A helical surface that mixes greasy and charged side chains poses two chemical problems at once. A binder has to cover the hydrocarbon with groups of the right shape, while giving the neighbouring charges partners that make up for any water they lose. The target here, a SAV-6107-like HEPN domain-containing protein from Gemmatimonadota, offers such a surface, with leucine, valine and isoleucine lying among acidic and basic residues. All the structures and binding outcomes that follow come from computer prediction, not from experiment.

Target sequence: MPSKSAPRPPAPSDHPVRDAADALCRAAQESSHQHDRLARVLKHGLDDLELEGVAEVVDLCDGILVKATARYEMVAADGRARDEAWWRAANALWMAAREYCRRHAQSDAVATRLKKHGTKELSEISVEYELELSARMALRQALAGYLAIRPEAA

Starting design, a 67-residue minibinder: MSELKYELSALLSEVLKMPLDEANKEKLREVLKGIKIMRNNPLSDEEKEKIVEKQLKIVEEIIREAN

Co-folded model of the target and the binder:
Amino acid sequence: MPSKSAPRPPAPSDHPVRDAADALCRAAQESSHQHDRLARVLKHGLDDLELEGVAEVVDLCDGILVKATARYEMVAADGRARDEAWWRAANALWMAAREYCRRHAQSDAVATRLKKHGTKELSEISVEYELELSARMALRQALAGYLAIRPEAA
Amino acid sequence: MSELKYELSALLSEVLKMPLDEANKEKLREVLKGIKIMRNNPLSDEEKEKIVEKQLKIVEEIIREAN
Repeated sequence: MPSKSAPRPPAPSDHPVRDAADALCRAAQESSHQHDRLARVLKHGLDDLELEGVAEVVDLCDGILVKATARYEMVAADGRARDEAWWRAANALWMAAREYCRRHAQSDAVATRLKKHGTKELSEISVEYELELSARMALRQALAGYLAIRPEAA
Repeated sequence: MSELKYELSALLSEVLKMPLDEANKEKLREVLKGIKIMRNNPLSDEEKEKIVEKQLKIVEEIIREAN
């Protein structure tokens, strides 16, 4: 009958790689949702406060996605070569998220440079936005693939 | 820090769907200004956390007043 009176810490995760993949999935879902919302608000063009607010929410969500992507990379380092369907879907999601985050950072860097120095090279920013869009579409595909394997991550 | 940012993002997303009177719109403008200050300035993690906590309280107030 030992009395366990010591403070009980929160239970450690039984599956830290799965938890990291699920967090990455949720971050990718929210980023995708808020980018869709931003596209709708841009189409309307009638409320500057809503546009500014949704743009800030997108930035917050993409920042969270960056951190979730880095977290998965750190936690899953030893498991990435496994051949199980779940591991393949999680790694595909991570790879797509990493590429999107990289392209988004590059687009931001180019846009910042053009804002400071004026723009004579619209083709530069157009190319970076096209690459970022392609990466975001690939991320949506990988997200759908992960949710097909693990719908409870939603 | 990232837990507070998750919460701020979620509540801000909710506020943006709500009809707001002019007083709450002005509070929302101040929240967005605070987020921009955090993004655009070299601040310590402690300073950023303080800003996030302040903005979260304002967003919570907007939700209470609009409901």

The binder initially docks through its first two helices. From helix 1, Tyr6 rests on target Ile64, Leu8 and Ser9 on target Leu60, Leu12 on target Val57, and Leu16 on target Gly53 and Val54, while Ser13 hydrogen-bonds to target Gln34 and Arg37. From helix 2, Lys25, Leu28 and Arg29 gather around target Leu49, and Leu32, Lys36 and Arg39 face an acidic stretch of the target formed by Glu52, Glu56 and Asp59. Each round mutates the binder's parent sequence, meaning the best design so far, and is judged against it.

Round 1 tries Leu16Tyr, and predicted binding is much weaker. In the parent sequence, this helix 1 leucine fits against target Gly53 and Val54, where the glycine's lack of a side chain allows a close approach. The variant has no reliable docked arrangement, so we can only infer that a rigid ring with a polar tip suits the space poorly. Leu16 stays.

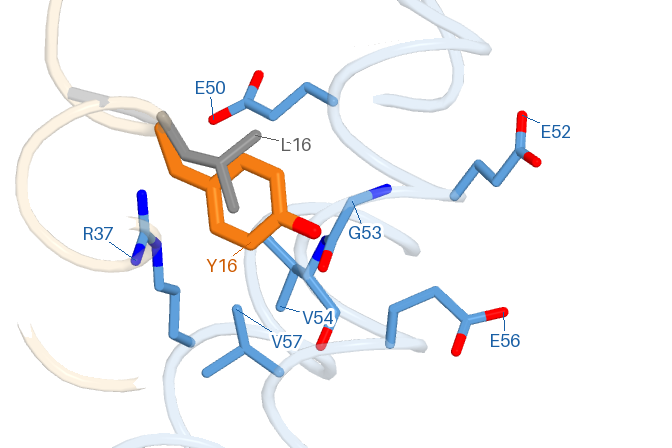
Leu16Tyr laid onto the parent's pose near target Gly53, Val54 and Val57, with the old side chain gray, the new one orange and target residues blue. The close-ups each come from a single predicted structure, whose polar contacts are dashed; the discussion ignores those that don't recur across predictions.

With Arg29Lys in round 2, predicted affinity falls. Lysine keeps the positive charge and lies against target Leu49 as arginine does, and binder Ile35 even picks up target Glu56 and Leu60. These contacts do not explain the loss, and the mutation is dropped.

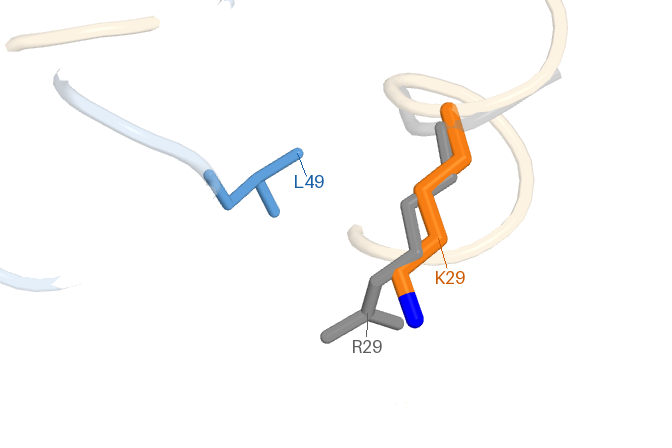
Arg29Lys beside target Leu49.

Round 3 combines Ser2Thr/Ser13Asn, and predicted binding is stronger. Ser2 has no lasting partner, whereas threonine, with its extra methyl group, reaches target Ile64. Asn13 gives up serine's hydrogen bond to target Gln34 but keeps those to Arg37 and now also rests against that arginine.

Elsewhere, binder Glu3 gains a salt bridge to target Arg26, Tyr6 meets the same residue, and Lys5 reaches target Ile64. Binder Ser9, Lys17 and Arg29 loosen from target Leu60, Arg37 and Leu49, respectively. The start of helix 1 seems better seated, though neither mutation can be credited separately. Both enter the parent sequence.

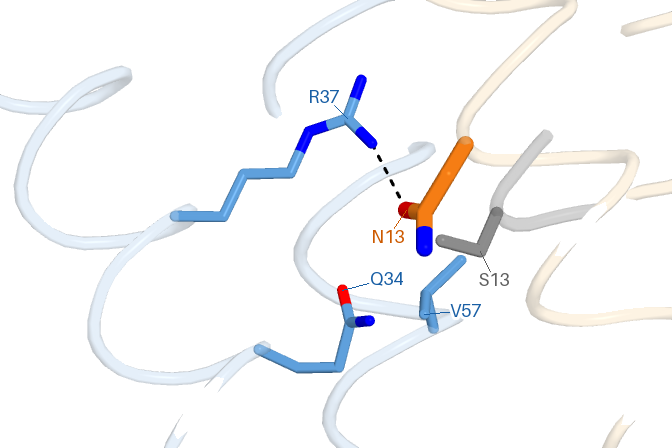
Ser13Asn with target Gln34, Arg37 and Val57.

Round 4 introduces Leu32Gln/Arg39His in helix 2, and predicted affinity falls sharply. The parent's Leu32 covers target Gly53 and lies along Glu52 and Glu56, while Arg39 forms salt bridges to target Glu56 and Asp59. The variant cannot be placed with confidence. Glutamine makes a packing position polar, and histidine is shorter than arginine and mostly uncharged, so either could be responsible. Neither is kept.

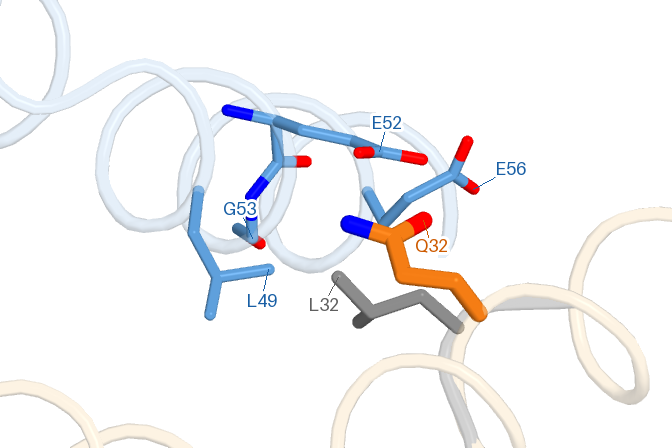
Leu32Gln laid onto the parent's pose beside target Glu52, Gly53 and Glu56.

For Leu16Val/Leu32Ile in round 5, predicted binding is far weaker. The two leucines approach target Gly53 from different helices, and without them no dependable complex emerges. Both replacements are hydrophobic, but they branch next to the backbone, and valine is also shorter. Shape may therefore matter as well as greasiness, although the two effects cannot be separated. The leucines remain.

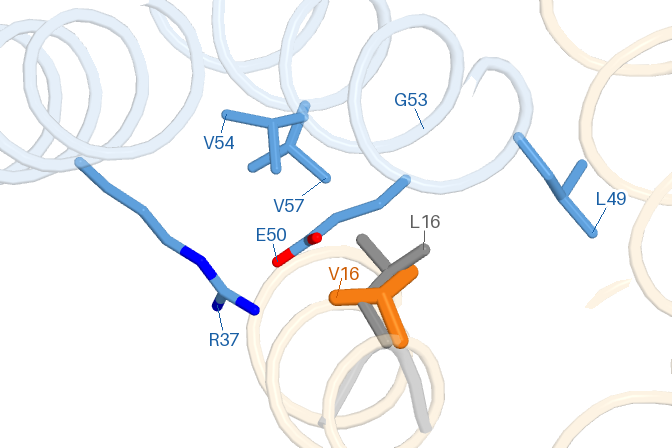
Leu16Val laid onto the parent's pose near target Gly53, Val54 and Val57.

Lys5Ala/Arg29Met, in round 6, brings a steep fall in predicted affinity. Lys5 in helix 1 lays its hydrocarbon stem across target Leu60 and Ile64, despite sitting near the like charge of target Lys67. Arg29 by now only grazes target Leu49. The variant's position is uncertain. Losing the lysine stem could be costly, but the earlier result at position 29 means methionine cannot be excused. Both are discarded.

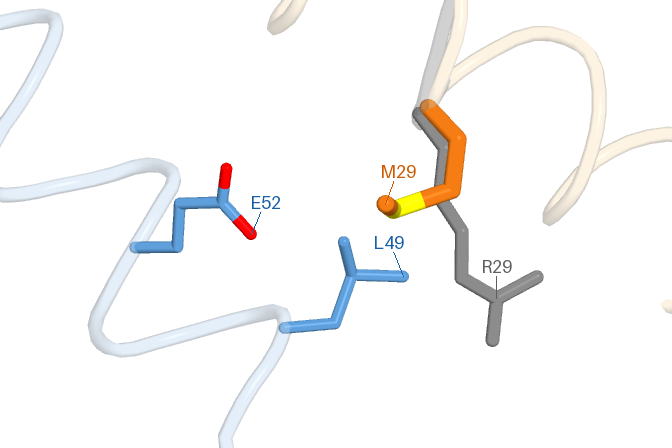
Arg29Met laid onto the parent's pose near target Leu49 and Glu52.

Round 7 makes Asn40Asp/Glu49Lys, and predicted affinity rises. These binder positions, in helices 2 and 3, have no steady contact with the target before or after. Binder Ile35 gains contact with target Glu56, while Lys36 stops lying against target Glu52 but retains its salt bridge. Altered charge or helix stability might contribute, but the contacts give no clear reason. The pair is carried forward.

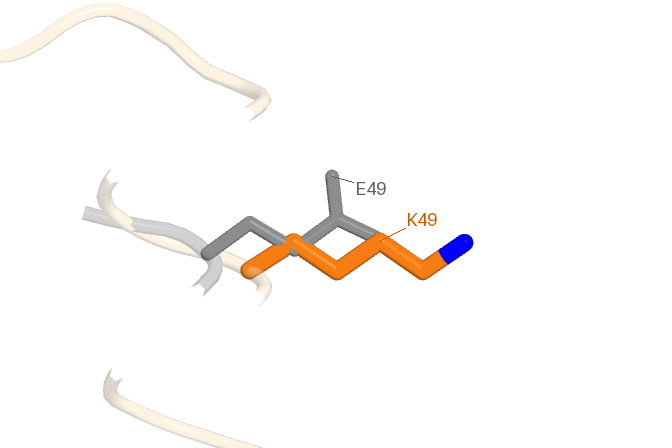
The binder's Glu49Lys mutation, with no target residue close enough to be drawn.

In round 8, Tyr6Arg/Ser9Ala makes predicted binding much weaker. Tyr6 spreads across target Arg26, Glu30 and Ile64 and hydrogen-bonds to the backbone of target Ala27. Arginine retains only Ile64, and the salt bridge from binder Glu3 to target Arg26 disappears too. Ala9 trades serine's hydrogen bond to target Gln34 for contact with target Leu60. Losing the broad aromatic surface looks the likelier cause, though this pair alone cannot establish it. The parent sequence is unchanged.

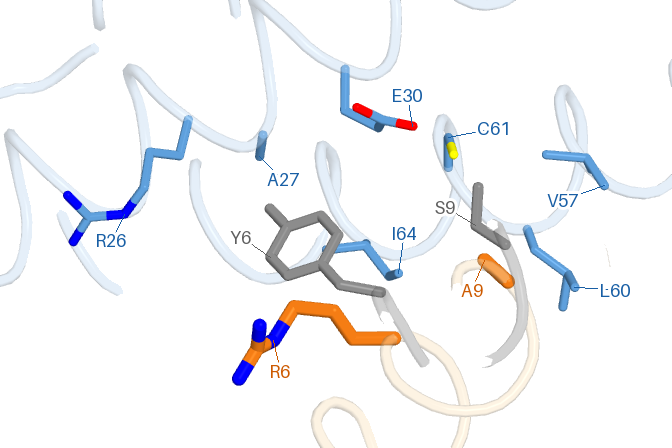
Tyr6Arg/Ser9Ala among target Arg26, Ala27, Glu30, Leu60 and Ile64.

Round 9 takes Ser9Ala alone, and predicted binding is stronger. The hydrogen bond to target Gln34 goes, and the methyl group lightly brushes target Val57, Leu60 and Cys61. A small nonpolar group probably suits these surroundings better than a hydroxyl, which is costly to strip of water. Ala9 joins the parent sequence. This also isolates Tyr6Arg as the damaging mutation in round 8.

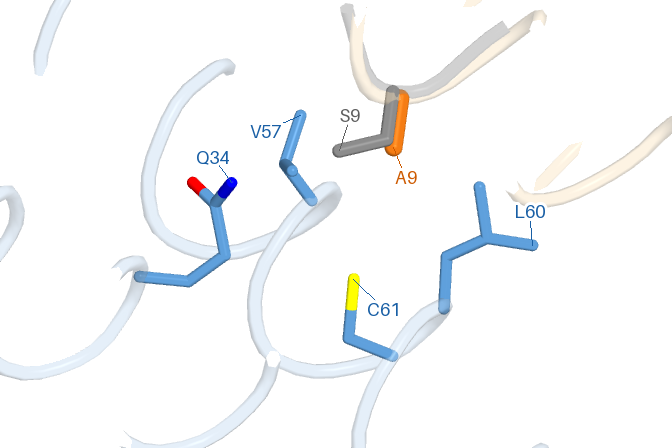
Ser9Ala with target Gln34, Val57, Leu60 and Cys61.

Predicted affinity falls a long way in round 10, with Asn13Tyr/Leu32Ile. Tyr13 still rests on target Arg37 and preserves the backbone hydrogen bond, but the one from asparagine's side chain is gone. Ile32 touches the same target residues as leucine: Glu52, Gly53 and Glu56. The missing bond or a subtly poorer fit could account for the result, and both mutations are set aside.

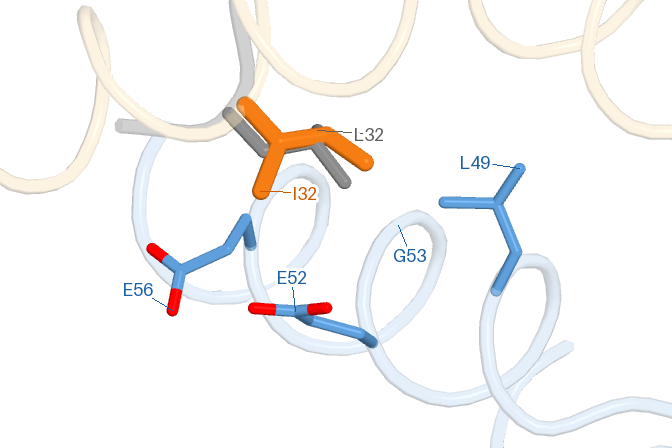
Leu32Ile against target Glu52, Gly53 and Glu56.

Round 11 pairs Tyr6Arg/Arg39His, and predicted binding is far weaker, with no trustworthy placement of the binder. The pair removes both the ring spanning target Arg26, Glu30 and Ile64 and the arginine that bridges target Glu56 and Asp59. Since Tyr6Arg is already implicated, we learn little about histidine itself. The parent sequence stands.

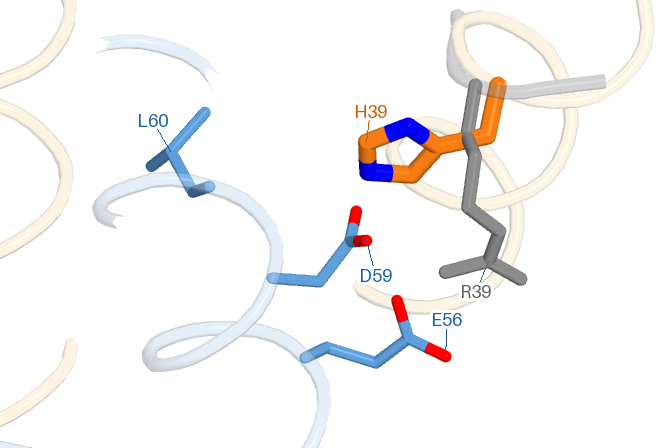
Arg39His laid onto the parent's pose near target Glu56, Asp59 and Leu60.

The single mutation Lys36His in round 12 causes a large fall in predicted affinity. From helix 2, lysine forms a salt bridge with target Glu52 and runs alongside Glu56. Histidine loses the bridge and only skims Glu56. This acidic patch appears to need the reach and dependable positive charge of lysine, which is retained.

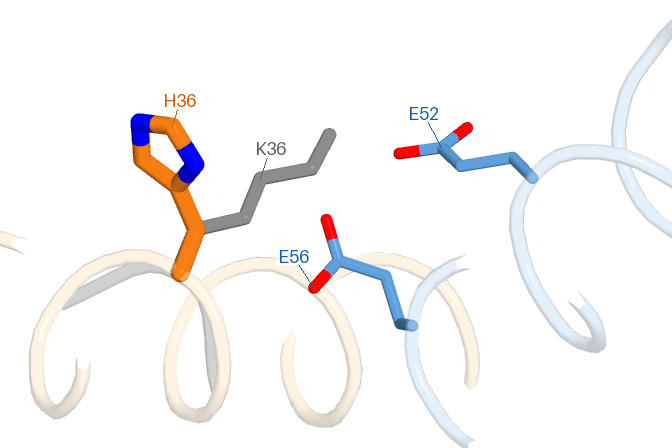
Lys36His facing target Glu52 and Glu56.

Round 13 tests Tyr6Pro/Leu32Ile, and predicted binding is much weaker. No credible pose is available to compare with the parent's. Proline cannot replace tyrosine's reach across target Arg26, Glu30 and Ile64, and its missing backbone NH may distort helix 1. Isoleucine also reshapes the contact over target Gly53, so the blame cannot be divided. Neither mutation goes forward.

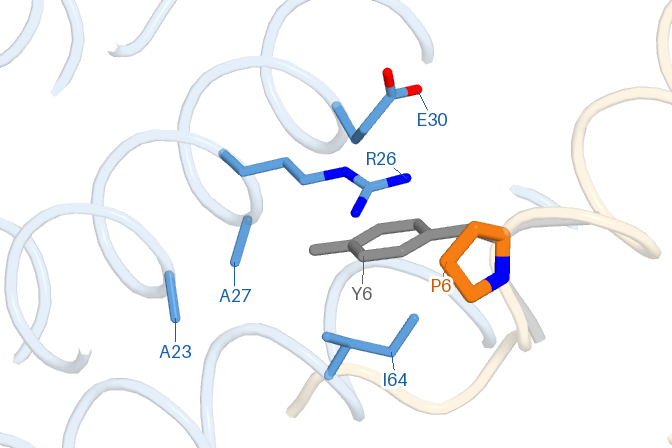
Tyr6Pro laid onto the parent's pose near target Arg26, Ala27, Glu30 and Ile64.

With Glu3Gln/Tyr6Phe in round 14, predicted affinity falls steeply. Neutral Gln3 hardly meets target Arg26, where glutamate forms a salt bridge. Phe6 preserves the ring's packing and also touches target Ala27, but has no hydroxyl to bond to that residue's backbone. Packing alone seems insufficient here, though we cannot tell which polar interaction matters more. Glu3 and Tyr6 stay.

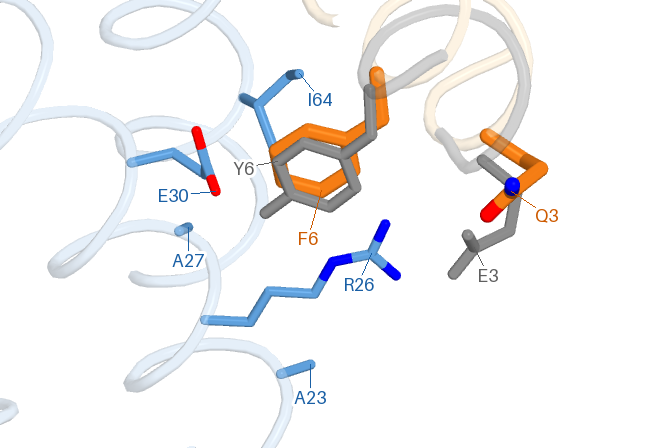
Glu3Gln/Tyr6Phe with target Arg26, Ala27, Glu30 and Ile64.

Round 15 brings in Lys5Phe/Asn13Tyr, and predicted binding is far weaker. Phe5 covers target Leu60 and Ile64 as lysine does, and removes the like charge near target Lys67. Tyr13 again lacks asparagine's side-chain hydrogen bond to target Arg37. Its recurrence makes it a suspect, but neither aromatic residue is tested alone, and both are dropped.

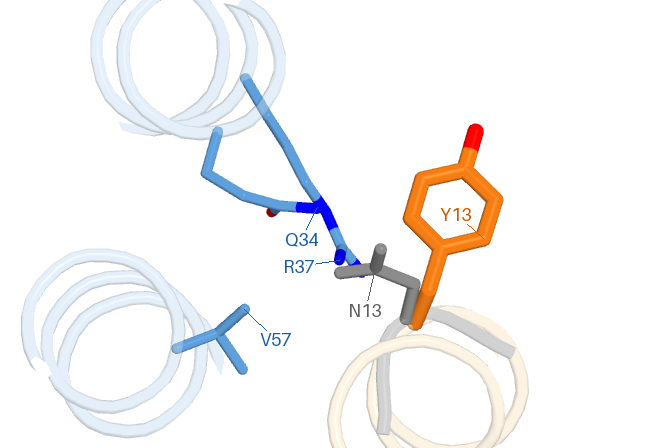
Asn13Tyr near target Gln34, Arg37 and Val57.

Leu32Ile/Met38Arg, in round 16, produces a large fall in predicted affinity and leaves the docking uncertain. In the parent sequence, Leu32 sits over target Gly53, while Met38 in helix 2 just brushes target Leu60. Arginine could place a charge awkwardly near that hydrophobic residue. Ile32 is also suspect, since every variant carrying it fares badly, though always alongside another mutation. The pair is not adopted.

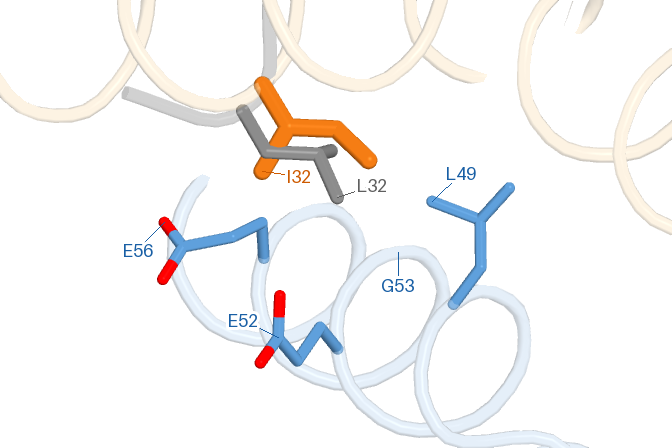
Leu32Ile laid onto the parent's pose beside target Leu49, Glu52, Gly53 and Glu56.

The best design overall is the one from round 9, carrying Ser2Thr/Ser9Ala/Ser13Asn/Asn40Asp/Glu49Lys. Its predicted binding is much stronger than that of the starting design, and its interface is modelled with confidence.

Final sequence: MTELKYELAALLNEVLKMPLDEANKEKLREVLKGIKIMRDNPLSDEEKKKIVEKQLKIVEEIIREAN

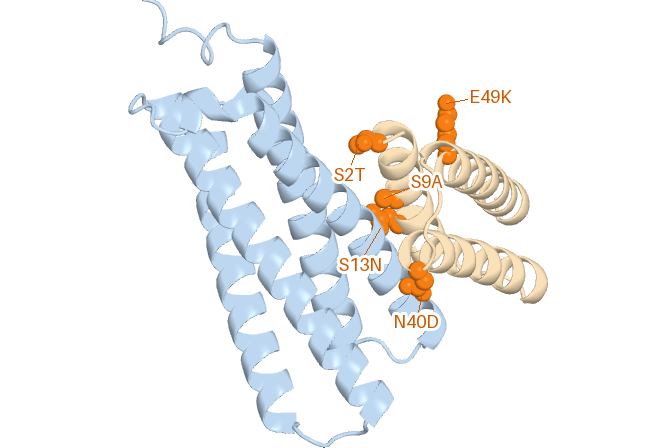
The whole final complex, with the target pale blue, the binder pale orange and side chains that differ from the start shown as orange spheres.

For this target, the predictions favor a closely fitted hydrophobic centre. Binder Leu8 and Leu12 cover target Leu60 and Val57, Leu16 and Leu32 flank target Gly53, and Leu28 meets target Leu49. Position 9 does better with alanine than serine. Near target Ile64, the preferred arrangement has Thr2, the long stem of Lys5, and Tyr6, which supplies both a ring and a hydrogen bond to the backbone of target Ala27.

Around that centre, the predictions favor matched polar partners: binder Glu3 for target Arg26, a compact hydrogen-bonding residue such as Asn13 for target Arg37, and long cationic side chains at 36 and 39 for target Glu52, Glu56 and Asp59. Binder Asp45 also pairs with target Lys67, although its contribution is untested.

The clearest things to avoid are tyrosine at binder position 16, arginine at 6 and histidine at 36, with a smaller predicted penalty for lysine at 29. Isoleucine at 32, tyrosine at 13 and histidine at 39 also deserve caution, though the evidence against them comes only from paired mutations.